# A minibinder against an Impact N-terminal domain-containing protein

The starting design is an 84-residue minibinder that sets three helices and a loop against a mostly helical surface of its target, an Impact N-terminal domain-containing protein from the Terrabacteria group.

Starting design: QKLDFDFSSVDFSKIKGHIDVWDAIDKVFEKAGIKEPSKEFYLENPGRLYVPDQILEAKKKGFSNEELAKILKNYIKSIYEKLQ

Target: MKSIQTEITSEIIINKSRFITILTNINDIDKVKEKLEEIKKKYKDATHYCYAYIINNHEKCSDNGEPSGTAGMPILNVLKQNDLTNILCVVIRYFGGIKLGAGGLIRAYSTSASVALNKATITNIVNGYNITIEFSYNNLKQIDYLLKNIDIKTDYQTNITYNFNITETKFNQIENELTKLSKIKLKKQITLAS

Computed backbone of the complex, before any changes:
């Protein structure tokens, strides 16, 4: 799995139409609508605001008034071809007066996404968790051994609380022993740069 | 089959981005009288949309103009055969 580190904006011109691409990291589907509204405020009066995203295992695309299958799916296919996730790609079109045929539109939206990706820094990512555990002081030495080489945020009260990020692979290796020694208070699915 | 696509007008030294590759393909198609592929063609053959990435990557790797022309020729031939 791969994602981008920073937001990319690019522009291409095809038959006098301007295609502006915004490629951004998003890991929460609930923030997509807000991001689209932000883009629409910045790029007013565009003819179309087409997009695709892959966030975790959820995919969506939109043609936004372009003919069916000519915009959203071409963008989505570029994202999938590059093994990308946690990404939203918006391609904004200002119509320039020269119509593109349906094949030309597919080519334009695919090319727009590819051009933006060529400007991006693509990084490998892995599945993991943000974990909060609570345990007694009696188990501290054993917990610290299990979590060797993991960065930990600690809170010392009546019981000890650890918060840390861990890869799915490593968590699966230690889960049984960890749950014998502690109580998992929070387990949030995340992605980690590898 | 008698089509022999004319690549003599393609100056690979001037190809710097995706649009330049598409412009080269369009010129070859125009000279051969071949119309742009349909939506259905691209949806059934999505790999055909990545030929600019293939050309640009090959240029980065130092492929000769002859090698780049072969990539374009194979792409254009595959489109022509599907349009038959």
């Amino acid at each position: 799995m791969k994602s981008i580190q920073t937001e990319i904006t690019s522009e291409i011109i095809i038959n006098k139409s301007r295609f502006i691409t915004i490629l951004t990291n998003i890991n929460d589907i609930d923030k997509v609508k807000e991001k689209l509204e932000e883009i629409k405020k910045k790029y007013k009066d565009a003819t179309h605001y087409c997009y695709a995203y892959i966030i975790n295992n959820h995919e969506k695309c939109s043609d936004n008034g372009e003919p069916s299958g000519t915009a959203g799916m071409p963008i989505l296919n570029v994202l999938k071809q590059n093994d990308l996730t946690n990404i939203l790609c918006v391609v904004i079109r200002y119509f320039g007066g020269i119509k593109l045929g349906a094949g030309g539109l597919i080519r334009a939206y695919s090319t727009s996404a590819s051009v933006a990706l060529n400007k991006a820094t693509i990084t490998n990512i892995v599945n993991g968790y943000n974990i909060t555990i609570e345990f007694s002081y009696n188990n501290l030495k054993q917990i610290d051994y299990l979590l060797k080489n993991i960065d930990i945020k600690t809170d010392y009260q009546t019981n000890i609380t650890y918060n840390f990020n861990i890869t799915e692979t490593k968590f699966n290796q230690i889960e049984n022993e960890l749950t014998k020694l502690s109580k998992i208070k929070l387990k949030k699915q995340i992605t980690l740069a590898s | 089959q008698k089509l022999d696509f004319d690549f003599s007008s393609v100056d690979f030294s001037k190809i710097k981005g995706h649009i330049d590759v598409w412009d080269a393909i369009d010129k070859v198609f125009e000279k051969a009288g071949i119309k742009e592929p349909s939506k259905e063609f691209y949806l059934e053959n999505p790999g055909r949309l990545y030929v600019p990435d293939q050309i640009l990557e090959a240029k980065k790797k130092g492929f000769s103009n002859e090698e780049l022309a072969k990539i374009l020729k194979n792409y254009i031939k595959s489109i022509y055969e599907k349009l038959q």

All structures and binding effects described here are computed predictions, not measurements.

On binder helix 1, His18 meets target Ser114, Val115 and Asn118, Ile19 meets target Ile14, and Trp22 and Asp26 engage target Arg107. The binder's loop residue Glu36 reaches target Gly104. From binder helices 2 and 3, Lys39, Tyr42, Leu43 and Leu49 gather around target Ile106, while Tyr50 lies against target Gln81.

## The loop before helix 2, and helix 3

Problem: Evaluate alanine in place of Glu36 against the starting design.

Solution: It is predicted to underperform badly. Glu36 hydrogen-bonds to the backbone of target Gly104; with alanine, no reliable complex emerges. That bond may help position the starting design, which is retained.

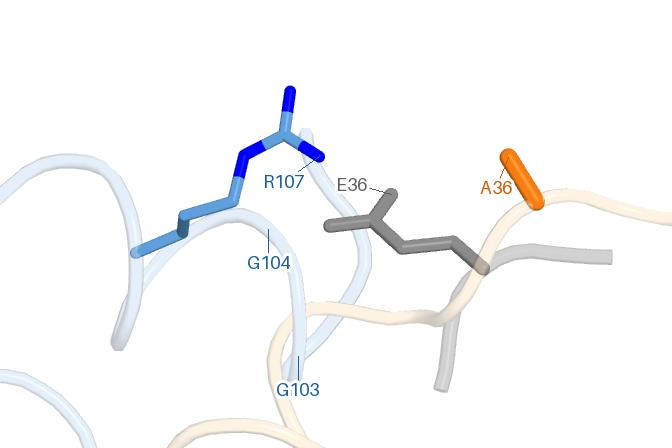
Alanine (orange) in place of Glu36 (gray), overlaid on the earlier pose, with target Gly103, Gly104 and Arg107 (blue). Throughout, dashed lines are the polar contacts of just the one model drawn; the discussion ignores those that don't recur across predictions.

Problem: Would phenylalanine in place of Tyr50 raise or lower predicted binding?

Solution: Raise it, and the edit is kept. Removing the hydroxyl ends a hydrogen bond to the backbone of target Asn77, but the ring adds target Val78 to its Gln81 contact. Binder Tyr42 also reaches target Arg107. The extra packing may outweigh the lost bond here.

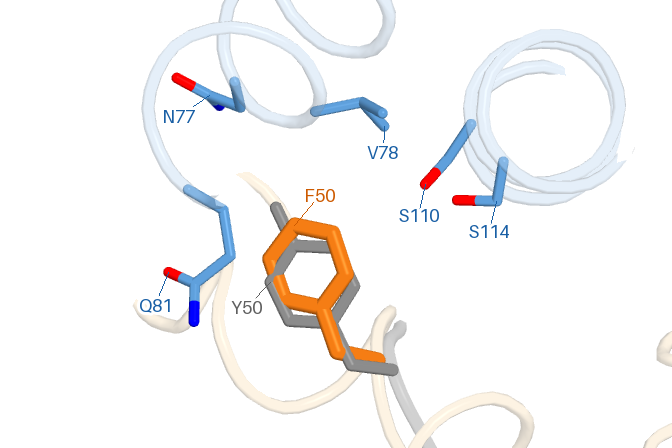
Phenylalanine in place of Tyr50, with target Asn77, Val78 and Gln81.

Problem: With methionine in place of Pro46, does predicted binding go down?

Solution: Yes, sharply, so proline stays. Proline only grazes target Asn77, and the candidate has no dependable placement, leaving the cause unclear.

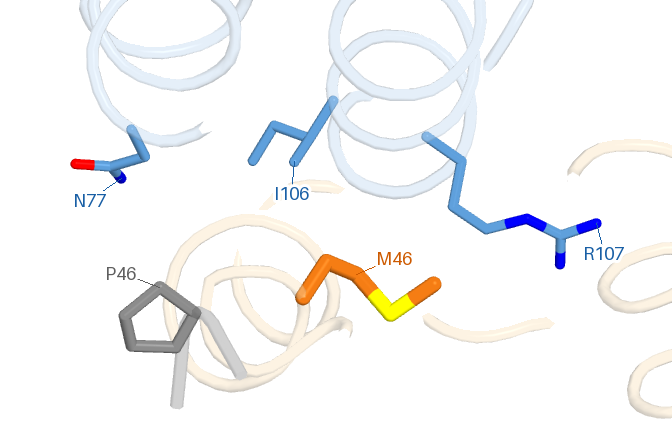
Methionine in place of Pro46, overlaid on the earlier pose, with target Asn77, Ile106 and Arg107.

Problem: With phenylalanine in place of Leu49, would the complex be more or less stable?

Solution: Much less stable, as modelled. Leucine nestles against target Ile106, Arg107 and Ser110, whereas the candidate finds no convincing fit. The ring may be too bulky, and leucine stays.

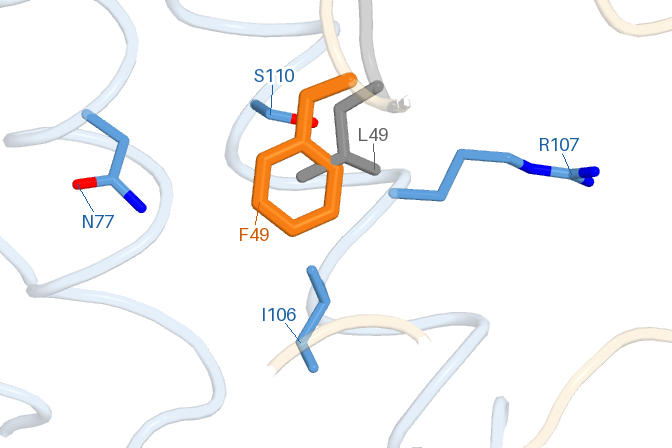
Phenylalanine in place of Leu49, with target Ile106, Arg107 and Ser110.

## Helix 2 and its surroundings

Problem: Would a candidate with alanine in place of both Ser13 and Lys39, and valine in place of Ile79, bind more weakly or more strongly?

Solution: More strongly, by prediction, and all three edits carry forward. Lys39 hydrogen-bonds to the backbone of target Ser68 and touches target Thr70, Ala102 and Ile106; alanine keeps only Ala102. Binder positions 13 and 79 make no lasting target contact before or after. The contacts do not explain the gain, and no single edit can be credited.

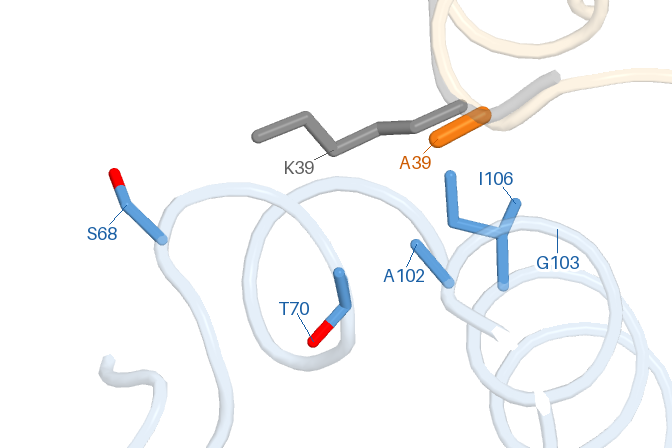
Alanine in place of Lys39, with target Ser68, Thr70, Ala102 and Ile106.

Problem: On this background, rate methionine in place of Pro46 as positive, negative or null for affinity.

Solution: Predicted to be null, and not kept. Methionine rests on target Met73 and Asn77, and binder Phe50 gains target Asn77, but binder His18 loses target Asn118. These changes may cancel.

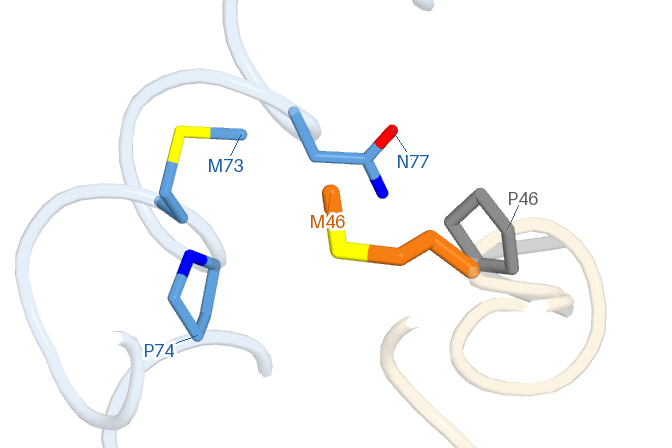
Methionine in place of Pro46, with target Met73, Pro74 and Asn77.

Problem: Evaluate arginine in place of Tyr42 against the best design so far.

Solution: It is expected to fall far short, and tyrosine stays. The ring covers target Gly103, Ile106 and Arg107; with arginine, the binder cannot be reliably placed. Lost packing and repulsion from target Arg107 are plausible causes.

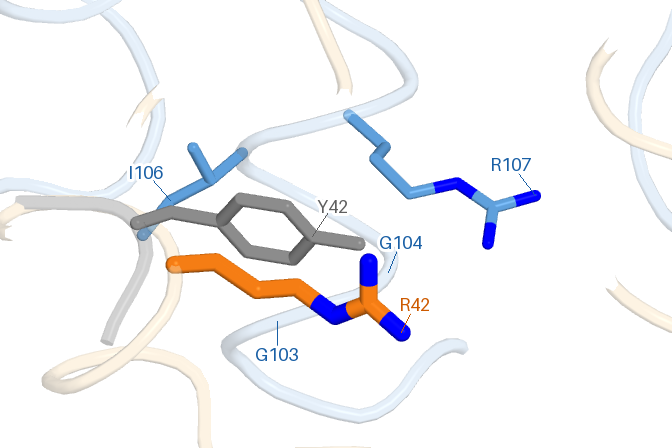
Arginine in place of Tyr42, overlaid on the earlier pose, with target Gly103, Ile106 and Arg107.

Problem: Would tyrosine in place of Asn45 be expected to raise or lower binding?

Solution: Neither, and asparagine stays. At this loop position, neither side chain holds a contact with the target.

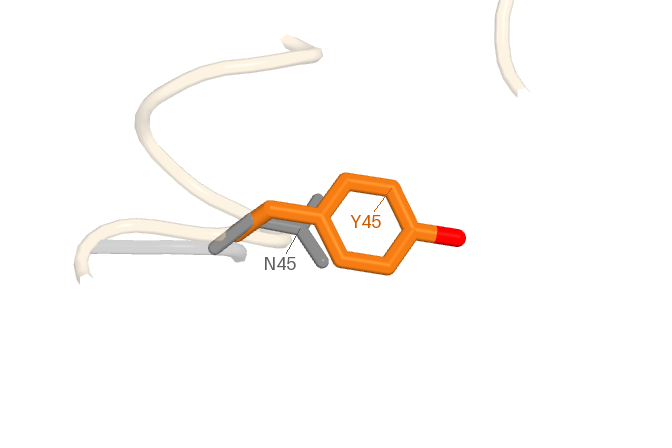
Tyrosine in place of Asn45, with no target residue close enough to draw.

## Across helices 1, 2 and 3

Problem: With glutamate in place of both Tyr42 and Leu49, and alanine in place of Phe50, does predicted binding go down?

Solution: Yes, steeply, and none is kept. The original side chains cover target Gly103, Ile106, Arg107, Ser110, Val78 and Gln81; the candidate yields no trustworthy complex. Lost hydrophobic packing is a likely cause, though the edits' effects cannot be separated.

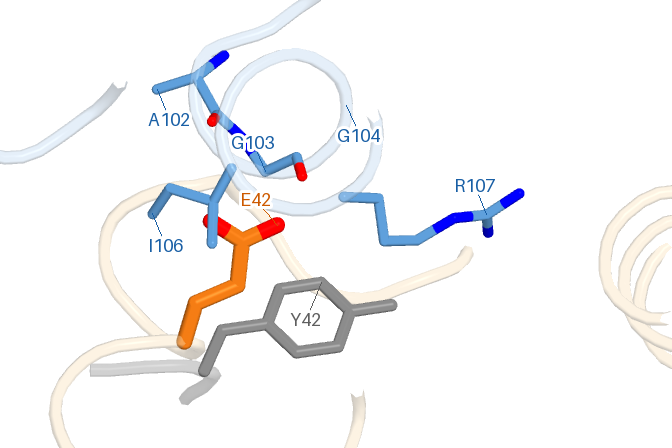
Glutamate in place of Tyr42, overlaid on the earlier pose, with target Gly103, Ile106 and Arg107.

Problem: Would tyrosine in place of Ile19 make the complex more or less stable?

Solution: Far less stable in the prediction, so isoleucine stays. Tyrosine keeps target Ile14, adds target Ala108 and Thr111, and hydrogen-bonds to the Ala108 backbone. However, binder His18 loses target Ser114 and Asn118, suggesting that the larger side chain displaces helix 1.

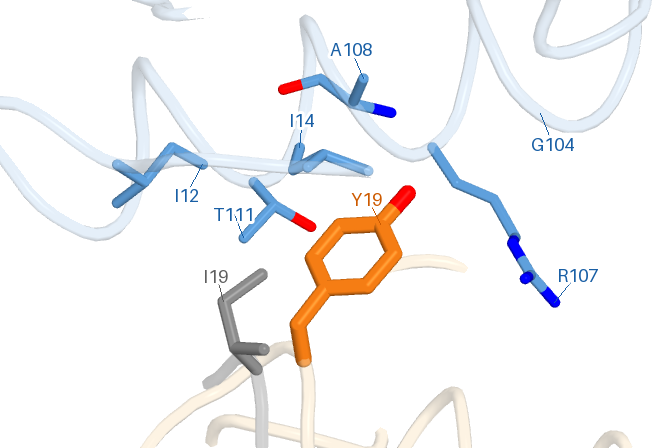
Tyrosine in place of Ile19, with target Ile14, Ala108 and Thr111.

Problem: Would lysine in place of Gly47 make binding weaker or stronger?

Solution: Stronger, as computed, and the edit is kept. Glycine has no persistent target contact, and lysine merely brushes target Gln81. So light a touch explains little; replacing flexible glycine may instead steady helix 3.

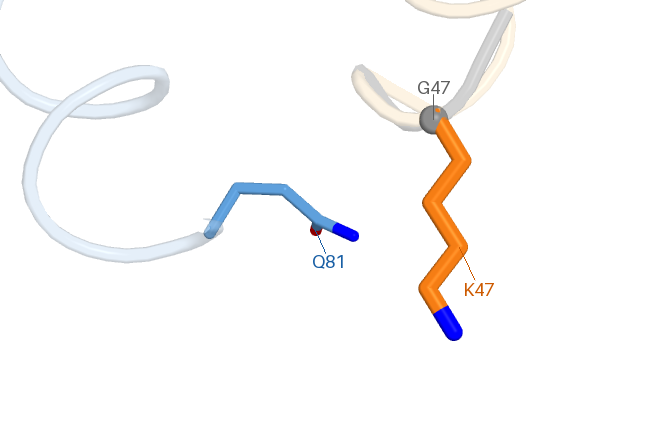
Lysine in place of Gly47, with target Gln81.

Problem: With binder Lys47 present, rate methionine in place of Pro46 as positive, negative or null for affinity.

Solution: Predicted to be negative, so proline stays. Methionine lies against target Met73 and Asn77, with a backbone hydrogen bond to the latter. Yet binder His18 loses target Asn118, and binder Trp22 loses its packing against target Thr111. Local gains may come at helix 1's expense.

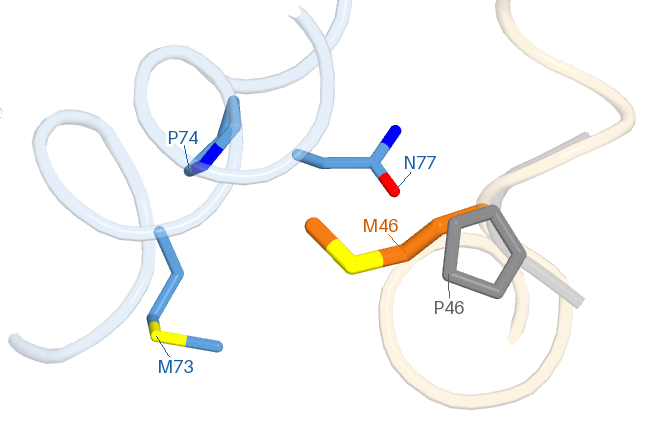
Methionine in place of Pro46, with target Met73, Pro74 and Asn77.

## Around target Arg107

Problem: Evaluate asparagine in place of Asp26 against the best design so far.

Solution: It is predicted to do far worse, and aspartate stays. The salt bridge with target Arg107 dwindles to a glancing contact, while binder His18 and Trp22 lose packing against target Asn118 and Thr111, respectively. Since asparagine is similar in size, the missing charge is probably responsible.

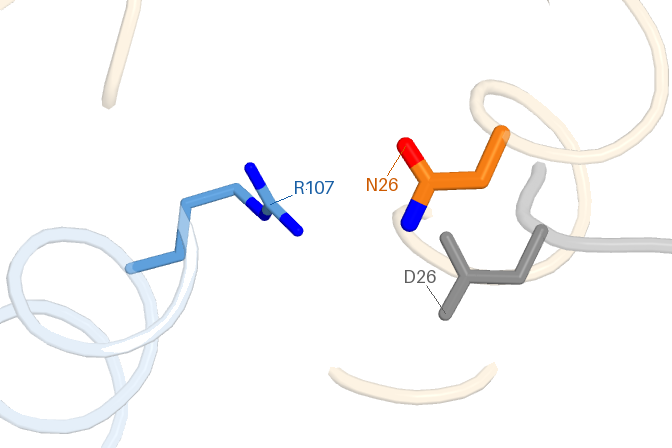
Asparagine in place of Asp26, with target Arg107.

Problem: Would isoleucine in place of Leu49 raise or lower predicted binding?

Solution: Lower it, so leucine stays. Isoleucine retains target Ile106 and Arg107 but misses Ser110, and binder His18 loses target Val115 and Asn118. Branching nearer the backbone seems to fit less well.

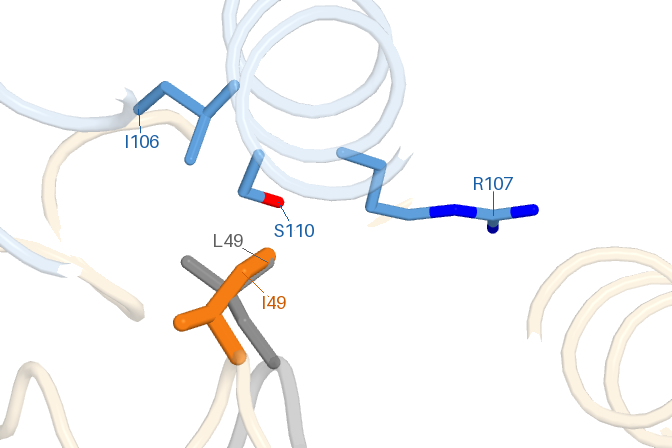
Isoleucine in place of Leu49, with target Ile106, Arg107 and Ser110.

## Around target Val78 and Gln81

Problem: With lysine in place of Phe50, does predicted binding go down?

Solution: Yes, greatly, and the edit is dropped. Lysine keeps target Gln81 but loses Val78. A flexible, charged chain appears to be a poor substitute for a ring here.

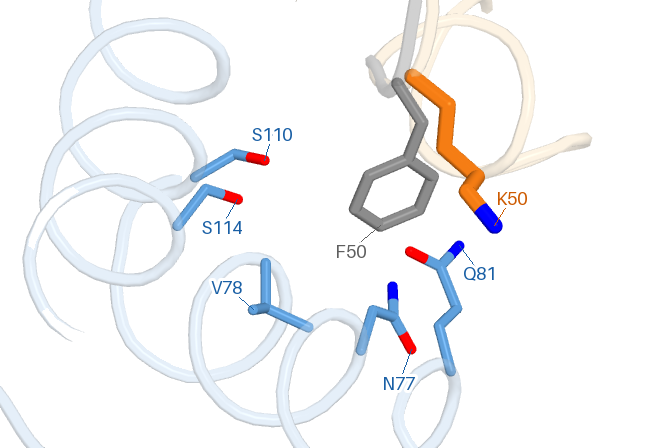
Lysine in place of Phe50, with target Asn77, Val78 and Gln81.

Problem: Would tyrosine in place of Phe50 make the complex more or less stable?

Solution: About equally stable, as modelled, so phenylalanine stays. Tyrosine keeps target Gln81 and trades target Val78 for the hydrogen bond to the backbone of target Asn77. Phenylalanine's earlier advantage apparently depends on the rest of the binder.

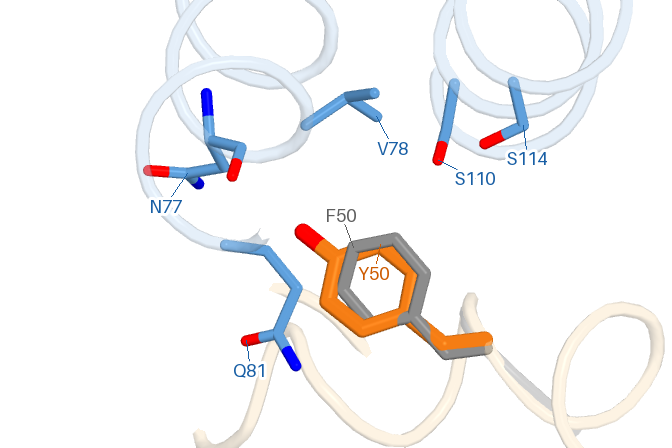
Tyrosine in place of Phe50, with target Asn77, Val78 and Gln81.

## What this target wants from a binder

Best design overall: QKLDFDFSSVDFAKIKGHIDVWDAIDKVFEKAGIKEPSAEFYLENPKRLFVPDQILEAKKKGFSNEELAKILKNYIKSVYEKLQ

It carries Ala13, Ala39, Lys47, Phe50 and Val79, and is predicted to bind far better than the starting design, through a confidently modelled interface.

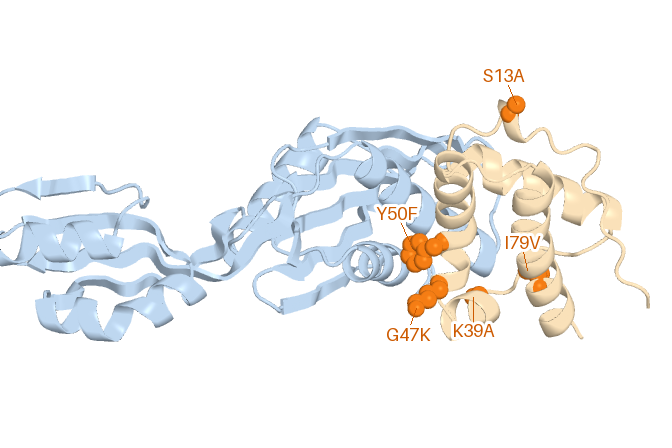
The final complex, with the target pale blue, the binder pale orange and side chains that differ from the start as orange spheres.

The predictions favor surrounding target Arg107 with binder Trp22, a negative charge at position 26, tyrosine at 42 and leucine at 49, the last two also covering target Ile106. They favor an aromatic ring at binder position 50, beside target Val78 and Gln81. Binder His18 stays against target Ser114, Val115 and Asn118, and Ile19 now meets target Ile12. At the binder's edges, lysine is preferred to glycine at 47, and alanine suffices at 39.

The predictions argue against larger rings at binder positions 19 and 49, isoleucine at 49, positive charges at 42 and 50, and neutralizing Asp26. Trimming Glu36 is costly in the starting design, although that residue is not among the final contacts. Methionine at 46 never helps: added contacts are no gain in themselves, especially when helix 1 loses some of its own.